# Fitting an antibody Fv to an exposed strand surface of ThiS

This site poses a problem of mixed chemistry. Hydrophobic side chains lie exposed on strands and loops, interspersed with charges and backbone groups, so a binder must cover the greasy surface without leaving buried polar atoms unpaired. The target is the thiamine biosynthesis protein ThiS from Bacillales, and the binder is an antibody Fv.

Target sequence: MELRINGQPVTVPDTIVTIDDLIHHFKLNQRMIIVEQNRNILIKENHQKTTVQNGDHIELVQFVGGG

Starting design: VH: EVTLKESGPALVKPTQTLTLTCTFSGFSLSTDVVGVGWIRQPPGKALEWLANIDNDDDKLYNPSLKNRLTISKDTSKNQVVLTMTNMDPVDTATYYCARLEEAGFDVWGQGTMVTVSS VL: DIQMTQSPSSLSASVGDRVTITCLASEDIRQILAWYQQKPGKAPKLLIYAAKYRQSGVPSRFSGSGSGTDYTLTISSLQPEDFATYYCQQLSKESLTFGGGTKVEIK

Modelled complex:
Amino acid sequence: MELRINGQPVTVPDTIVTIDDLIHHFKLNQRMIIVEQNRNILIKENHQKTTVQNGDHIELVQFVGGG
Amino acid sequence: EVTLKESGPALVKPTQTLTLTCTFSGFSLSTDVVGVGWIRQPPGKALEWLANIDNDDDKLYNPSLKNRLTISKDTSKNQVVLTMTNMDPVDTATYYCARLEEAGFDVWGQGTMVTVSS
Amino acid sequence: DIQMTQSPSSLSASVGDRVTITCLASEDIRQILAWYQQKPGKAPKLLIYAAKYRQSGVPSRFSGSGSGTDYTLTISSLQPEDFATYYCQQLSKESLTFGGGTKVEIK
Repeated sequence: MELRINGQPVTVPDTIVTIDDLIHHFKLNQRMIIVEQNRNILIKENHQKTTVQNGDHIELVQFVGGG
Repeated sequence: EVTLKESGPALVKPTQTLTLTCTFSGFSLSTDVVGVGWIRQPPGKALEWLANIDNDDDKLYNPSLKNRLTISKDTSKNQVVLTMTNMDPVDTATYYCARLEEAGFDVWGQGTMVTVSS
Repeated sequence: DIQMTQSPSSLSASVGDRVTITCLASEDIRQILAWYQQKPGKAPKLLIYAAKYRQSGVPSRFSGSGSGTDYTLTISSLQPEDFATYYCQQLSKESLTFGGGTKVEIK
């Protein structure tokens, strides 16, 4: 599956189904982040409910600390 | 139920260091993905963010106050501590601690009033 | 440092009115914005996080919208208990800047 993540082209395994799967794939599940999918901000409640589609534009934004 | 409570001196003299403790319950900085922050409000004025610390010990400071602030946590005691050096009468305010989650401070303490005067 | 310009600084409205409060950010904050309500002598209360999501227990008459630099809090039908000061806050950049506040008074 081909995505654009934080402005960069990225290939991820086709086993990635949800936004939550993507977060775990990048080991961000213990970080305070905000997810944006195709310019739509996603709250934590929706991470397990929202599917990732080939060609999606995703932003993984850390909004506290570390930068 | 999530709660936070601020404690510290009500009166501080100019040039002294203020130490404030936030004691919280209902969440953990060791097991939850959250932060705790400090916000102040001078009487009749707007809210001003000061600092926060998260579960990963990542710290962030208001740039205009960065050289005066230190934030730390003791996760075993459910406490976050803020120190602010070189206090001045303009620093007179109500000081709040609050939990940071999902792009917002979702639970606040009641606040503690700190007066800085000779 | 991101500046947050909140307007109006105060307003008077009647019960049942539609009230709109705006925040302008000096740069794109990517919808990482919160709205708070504060009553005199009380701590602030989170209303809206991530620009558009209501916090649990917040009445549906409160809604948030916006993107980029322009953000709006709307109260669709003002109630007597909505008499308060409202603040926006950006959490996108390291300064976590609050707006100057909007005092809502009932006529």

All structures and binding outcomes here come from a predictive model, not from measurement. Numbering runs sequentially along each chain and follows no antibody scheme. Each trial is built on and compared with the template, meaning the best design so far.

## CDR-H2, CDR-H3 and the neighbouring light-chain loops

Trial 1 combines heavy-chain N55F with light-chain Y53L and L96Y, and is predicted to bind far worse. In the template, heavy-chain N55 and light-chain Y53 hydrogen-bond to the target backbone at Q30 and I41 respectively, while light-chain L96 grazes target F63. Phenylalanine and leucine side chains cannot make those bonds, which may contribute. The model cannot place the variant reliably, so its contacts are unknown.

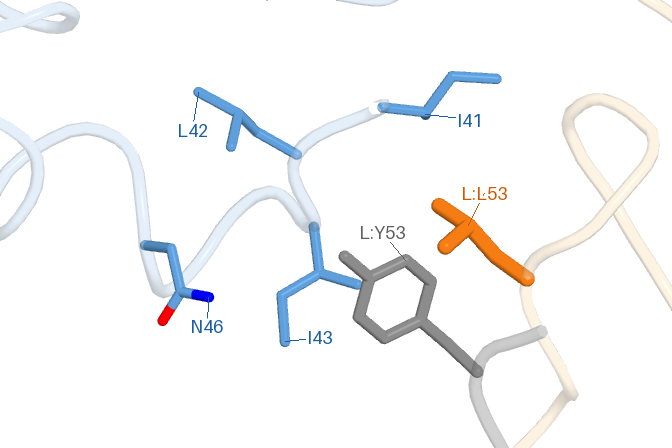
Light-chain Y53L near target I41, L42 and I43, with the old side chain gray, the new one orange and target residues blue. Each close-up shows one of several predicted models, with close polar atoms joined by dashes; the text follows the consensus of the predictions, so the two can differ.

Trial 2 introduces heavy-chain V33I and A103Y with light-chain L96M, and the model finds it more likely to bind. In CDR-H3, A103 reaches only target I34. Tyrosine adds target I41, I43 and F63, and hydrogen-bonds to the backbone of V35 and L42. Light-chain M96 and L91 settle against target F63, while heavy-chain I33 keeps valine's contacts with target Q30, R31 and M32. A ring with a polar tip plausibly suits this mixed surface, although no mutation is isolated. All three enter the template.

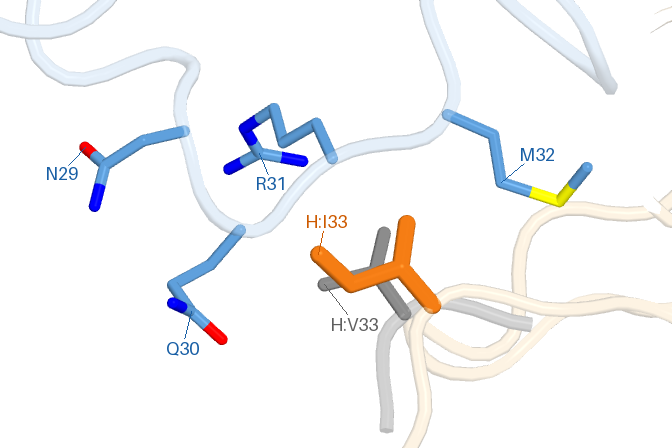
Heavy-chain V33I beside target Q30, R31 and M32.

Trial 3 makes heavy-chain D58F alone, and predicted binding is worse. This CDR-H2 aspartate hydrogen-bonds to target Q62 and rests against V64, whereas phenylalanine only skims Q62, F63 and V64. The ring appears to give up a polar bond without finding a snug seat.

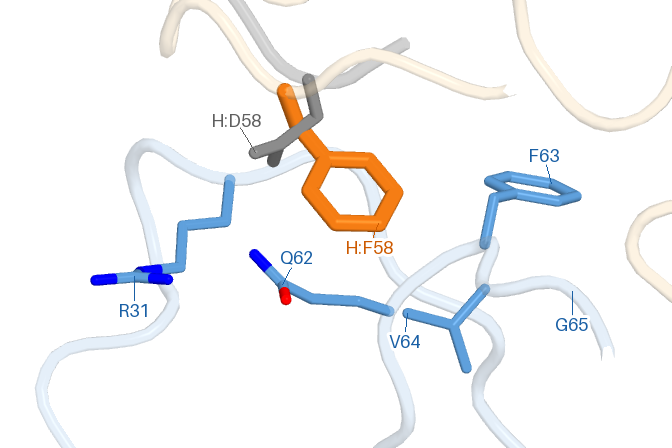
Heavy-chain D58F with target R31, Q62, F63 and V64.

Trial 4, with heavy-chain D56E, L60S and E102D, is predicted to bind better. In CDR-H2, E56 lies against target R31 where aspartate formed a salt bridge, and S60 stays as marginal to target V64 and G65 as leucine was. In CDR-H3, D102 preserves the contacts with target I43 and K44, including the bond to the K44 backbone. These contacts do not explain the gain. The three mutations are carried forward.

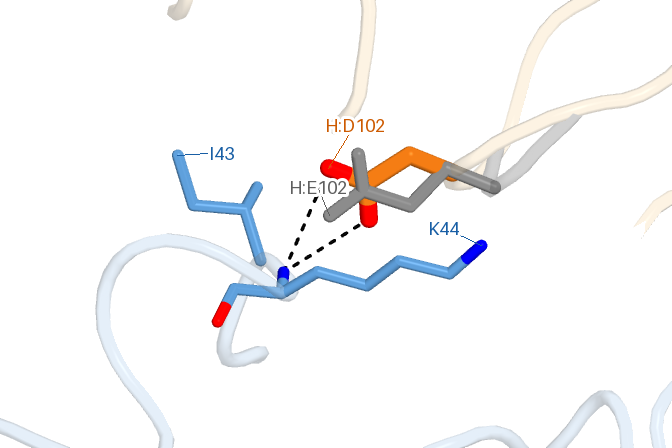
Heavy-chain E102D next to target I43 and K44.

Trial 5 applies heavy-chain D58F to the updated template, which becomes far less likely to bind, by the model. Here D58 forms a salt bridge with target R31 as well as its hydrogen bond to Q62. Phenylalanine touches target R31 and V64 but can supply neither interaction. Heavy-chain E56 picks up a bridge to that arginine, apparently without making up the loss. Both isolated comparisons favor aspartate over the ring.

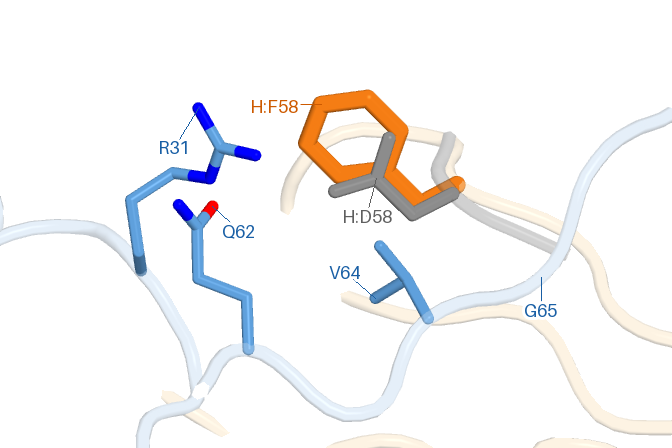
Heavy-chain D58F among target R31, Q62, V64 and G65.

## The surface around target K44, M32 and V64

Trial 6 brings together heavy-chain V34G, N52F and D102L, with a far worse binding prediction. Heavy-chain L102 leaves target I43 and K44 for M32 and I33, giving up the bond to the K44 backbone. Heavy-chain F52 also meets target M32, while G34 remains peripheral and D54 loses its hold on target M32 and V64. The added hydrophobic groups may rearrange loops that already fitted.

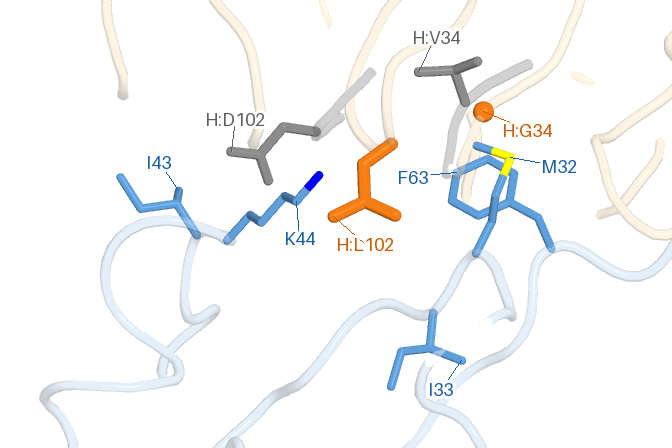
Heavy-chain D102L and V34G with target M32, I33, I43 and K44.

Trial 7 tests heavy-chain S60D, E101Y and Y103I, and is about as likely to bind as the template, by the model. Heavy-chain I103 keeps only target I41 from the tyrosine's footprint. Meanwhile, heavy-chain D60 contacts target V64 and bonds to the G65 backbone, and heavy-chain Y101 exchanges a salt bridge with target K44 for packing and a backbone hydrogen bond. Gains there may offset the loss at 103. The template is unchanged.

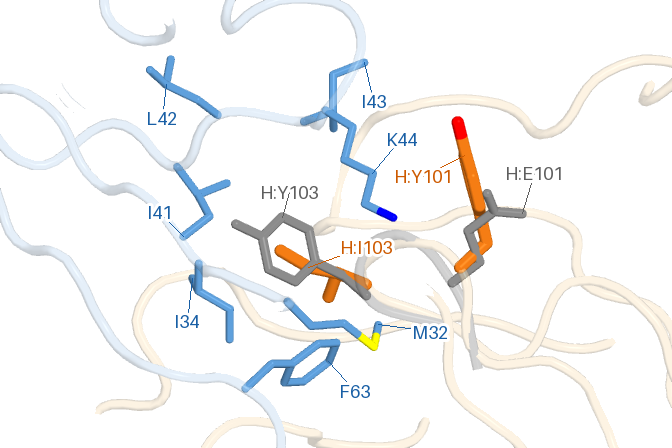
Heavy-chain Y103I and E101Y facing target I34, I41, I43, K44 and F63.

Trial 8 pairs heavy-chain N52G and D54I with light-chain R30H and is predicted to bind worse. In CDR-L1, R30 forms salt bridges with target E36 and E59. Histidine, usually neutral, stays in contact and hydrogen-bonds to E36, but bridges neither. Heavy-chain G52 has no stable contact, I54 shifts from target V64 toward F63, and heavy-chain D58 loses its bond to target Q62. Weaker charge pairing is one possible cause.

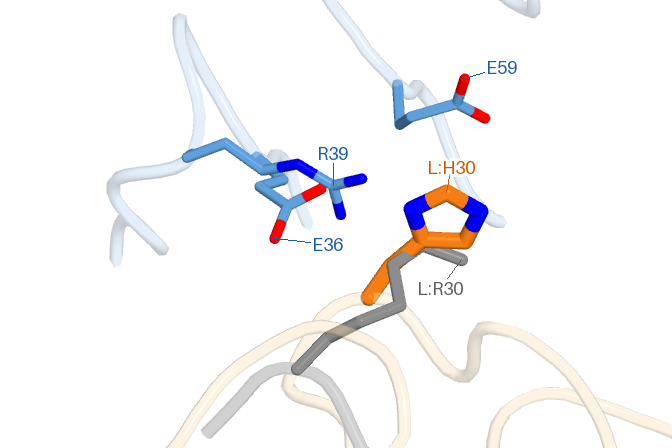
Light-chain R30H near target E36, R39 and E59.

In trial 9, heavy-chain S60F with light-chain A50D and E94G makes binding far less likely, by the model. All three original residues sit at the fringe: heavy-chain S60 by target V64 and G65, light-chain A50 by target I41 and I43, and light-chain E94 by the target's terminal glycines. No dependable arrangement emerges for the variant. A carboxylate beside isoleucines could be costly, but there are no contacts to confirm this.

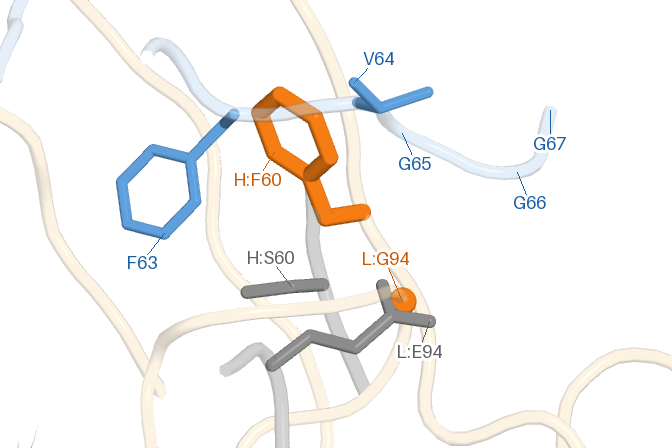
Heavy-chain S60F and light-chain E94G along target F63 to G67.

## The isoleucine patch and adjoining methionine

Trial 10 makes heavy-chain G35A and Y103F with light-chain A50L, and the design is predicted to bind far worse. Lacking the hydroxyl, heavy-chain F103 loses the bonds to the target backbone at V35 and L42, and moves from I41 and I43 toward M32 and I33. Heavy-chain A35 and light-chain L50 make only glancing contact. The hydroxyl may hold the ring in position, though the bulkier leucine nearby could also disturb it.

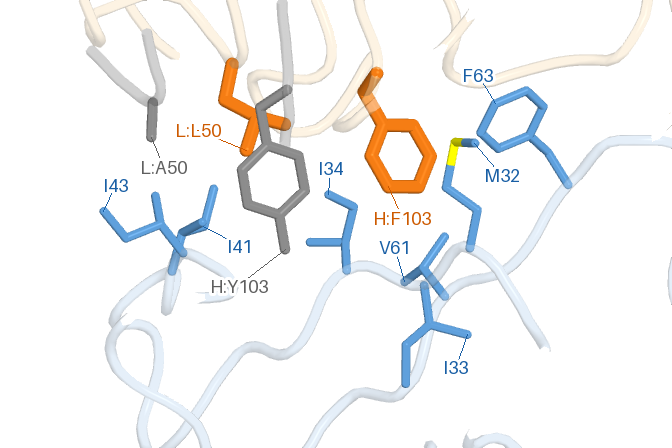
Heavy-chain Y103F and light-chain A50L with target M32, I34, I41, I43 and F63.

Trial 11 carries heavy-chain D54T and Y103K with light-chain R30K, and the model rates it less likely to bind. Heavy-chain K103 retains only target I43, suggesting that a flexible, charged chain covers this patch poorly. Light-chain K30 bridges to target E59 but not E36. Heavy-chain T54 keeps the aspartate's contacts with target M32 and V64.

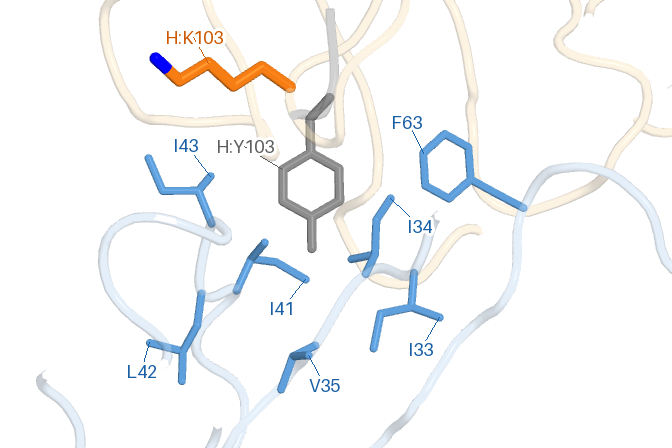
Heavy-chain Y103K beside target I34, V35, I41, L42 and I43.

Trial 12 is heavy-chain G35A alone, and it is predicted to bind better. Glycine at this CDR-H1 position hardly reaches target M32, while alanine's methyl rests against it, probably filling a small gap. Heavy-chain N52 gains contact with target V64, and heavy-chain E101 trades its salt bridge to target K44 for a backbone hydrogen bond. Light-chain R30 loses its bridge to target E59. Alanine joins the template, and its result suggests that the loss in trial 10 comes from the accompanying mutations or their combination with it.

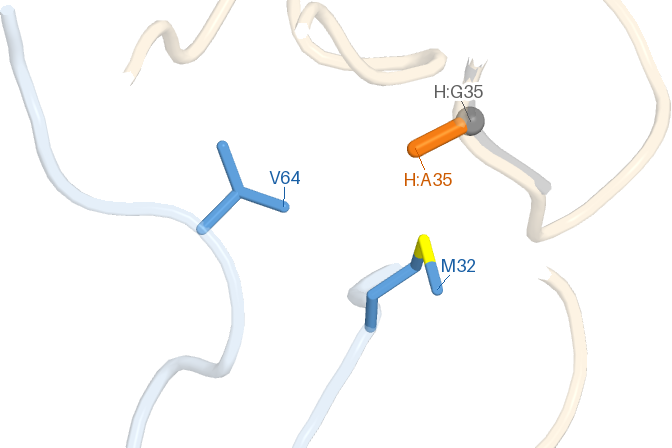
Heavy-chain G35A next to target M32 and V64.

## The target loops around Q30, I43 and G65

With heavy-chain K59T and D102Q plus light-chain L91W, trial 13 is far less likely to bind, by the model. Heavy-chain Q102 bonds to the target backbone at I33 instead of K44, and heavy-chain I33 and E101 also lose their bonds to target K44. Heavy-chain T59 gains a backbone bond with target G65, and light-chain W91 reaches target M32 as well as F63. These additions seem not to repay the disrupted network.

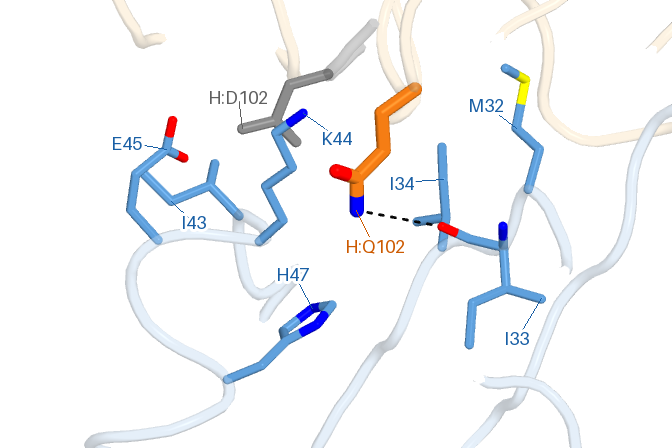
Heavy-chain D102Q among target I33, I43, K44 and E45.

Trial 14 introduces heavy-chain I33N and E56I with light-chain L91I, and predicted binding is far worse. Heavy-chain I33 spans target Q30, R31 and M32 and makes a backbone hydrogen bond to K44. Asparagine keeps only target Q30 and bonds to the N29 backbone. Heavy-chain I56 still meets target R31, and light-chain I91 still meets target F63. Lost hydrophobic coverage at 33 is therefore a plausible, though not isolated, explanation.

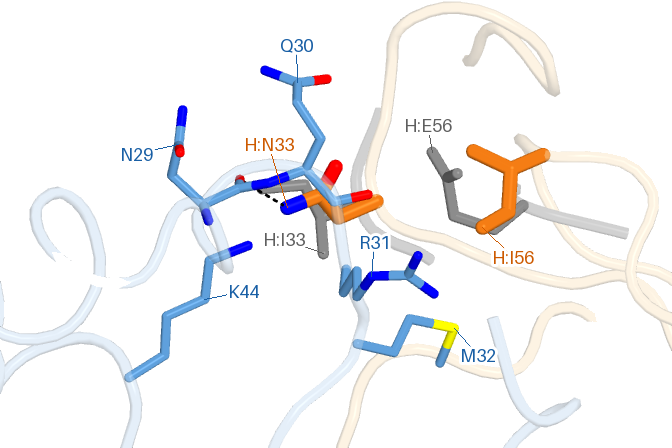
Heavy-chain I33N and E56I with target N29, Q30, R31 and M32.

Trial 15 combines heavy-chain N55D and Y103R with light-chain R30K, and the model judges binding far less likely. Heavy-chain R103 leaves the hydrophobic patch for a salt bridge with target E45. Heavy-chain D55 loses the bond to the target Q30 backbone, perhaps because aspartate lacks asparagine's donor group. Light-chain K30 pairs with target E59 in place of E36. The new charge pairs appear to be poor compensation for lost packing and backbone bonds.

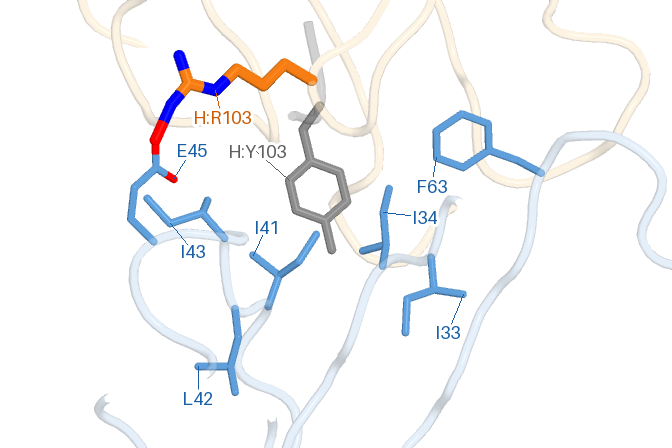
Heavy-chain Y103R near target I34, I41, I43, E45 and F63.

Trial 16 makes heavy-chain K59Q, and predicted binding is essentially unchanged. Both residues only brush target V64 and G65, so the positive charge at this CDR-H2 position seems to matter little. The template keeps lysine.

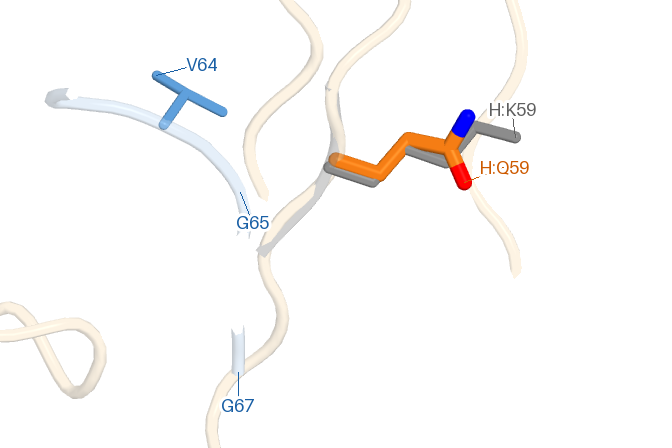
Heavy-chain K59Q beside target V64, G65 and G67.

## Side-chain packing at target I34, I41 and F63

Trial 17 joins heavy-chain K59T to light-chain I32F and E94Q and is predicted to bind far worse. In CDR-L1, F32 meets target I34 and I41 just as isoleucine does, and the other two positions remain peripheral. Elsewhere, heavy-chain A35 loses target M32, heavy-chain D102 loses target I43, and heavy-chain E101 loses its bond to target K44. The larger ring may shift the Fv, but the local contacts do not settle the cause.

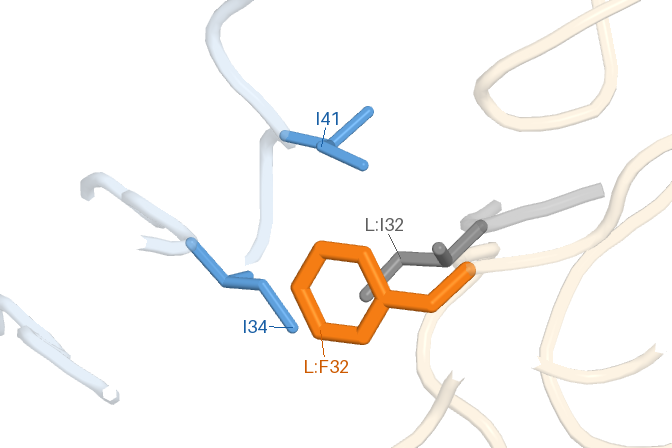
Light-chain I32F with target I34 and I41.

Trial 18 tests heavy-chain D54E and L100F with light-chain Y53L, giving a design less likely to bind, by the model. Heavy-chain E54 keeps target M32 and V64, light-chain L53 keeps target I43, and heavy-chain F100 adds target F63 to M32. However, heavy-chain D58 loses its bond to target Q62, and heavy-chain I33 and N52 lose target R31 and V64 respectively. Extra bulk may be displacing useful neighbours.

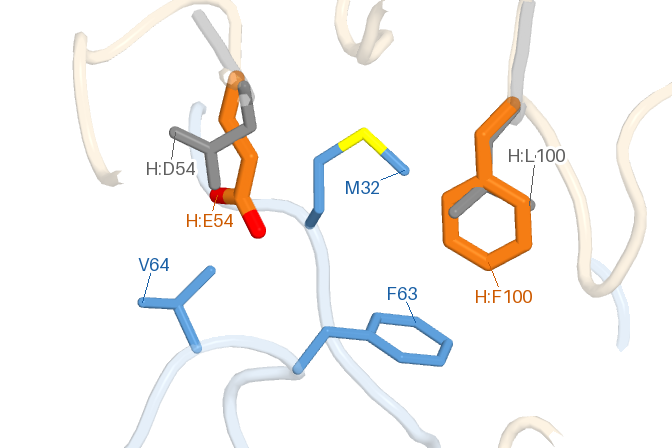
Heavy-chain D54E and L100F facing target M32, F63 and V64.

## The whole interface

The best design is the template from trial 12, with heavy-chain V33I, G35A, D56E, L60S, E102D and A103Y, and light-chain L96M. It is predicted to bind far better than the starting design, and its interface is modelled with confidence.

Final design: VH: EVTLKESGPALVKPTQTLTLTCTFSGFSLSTDIVAVGWIRQPPGKALEWLANIDNEDDKSYNPSLKNRLTISKDTSKNQVVLTMTNMDPVDTATYYCARLEDYGFDVWGQGTMVTVSS VL: DIQMTQSPSSLSASVGDRVTITCLASEDIRQILAWYQQKPGKAPKLLIYAAKYRQSGVPSRFSGSGSGTDYTLTISSLQPEDFATYYCQQLSKESMTFGGGTKVEIK

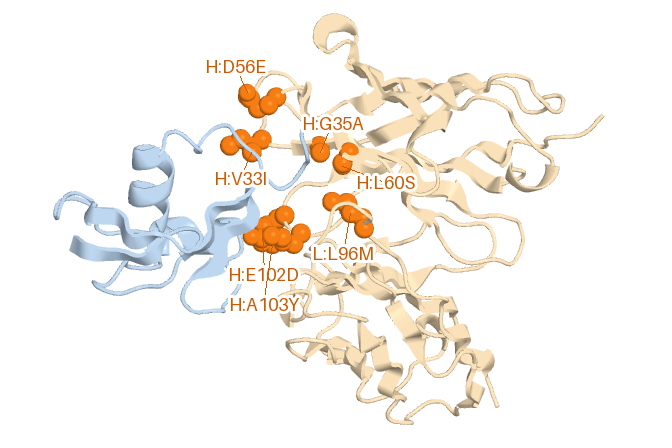
The whole final complex, with the target pale blue, the binder pale orange and side chains that differ from the start as orange spheres.

The predictions favor hydrophobic coverage held in place by hydrogen bonds. Tyrosine at heavy-chain 103 supplies both, covering target I34, I41, L42, I43 and F63 while bonding to the backbone. Designs with phenylalanine, lysine or arginine there fare worse and one with isoleucine holds level, always alongside other mutations. Around it, the favored design uses aliphatic side chains: heavy-chain I33, A35 and L100 on target M32, light-chain I32 on target I34 and I41, and light-chain L91 and M96 on target F63. The small step to alanine at 35 is the only gain traced to a single mutation.

At the polar rim, the predictions favor heavy-chain D58 for target R31 and Q62. With less direct evidence, they also favor heavy-chain N55 and D102 for the target backbone at Q30 and K44, and light-chain R30 for target E36. Heavy-chain 59 tolerates glutamine. The changes to avoid, by the model, are replacing those polar partners with hydrophobic groups, putting positive charge at heavy-chain 103, and adding large rings where smaller side chains already fit.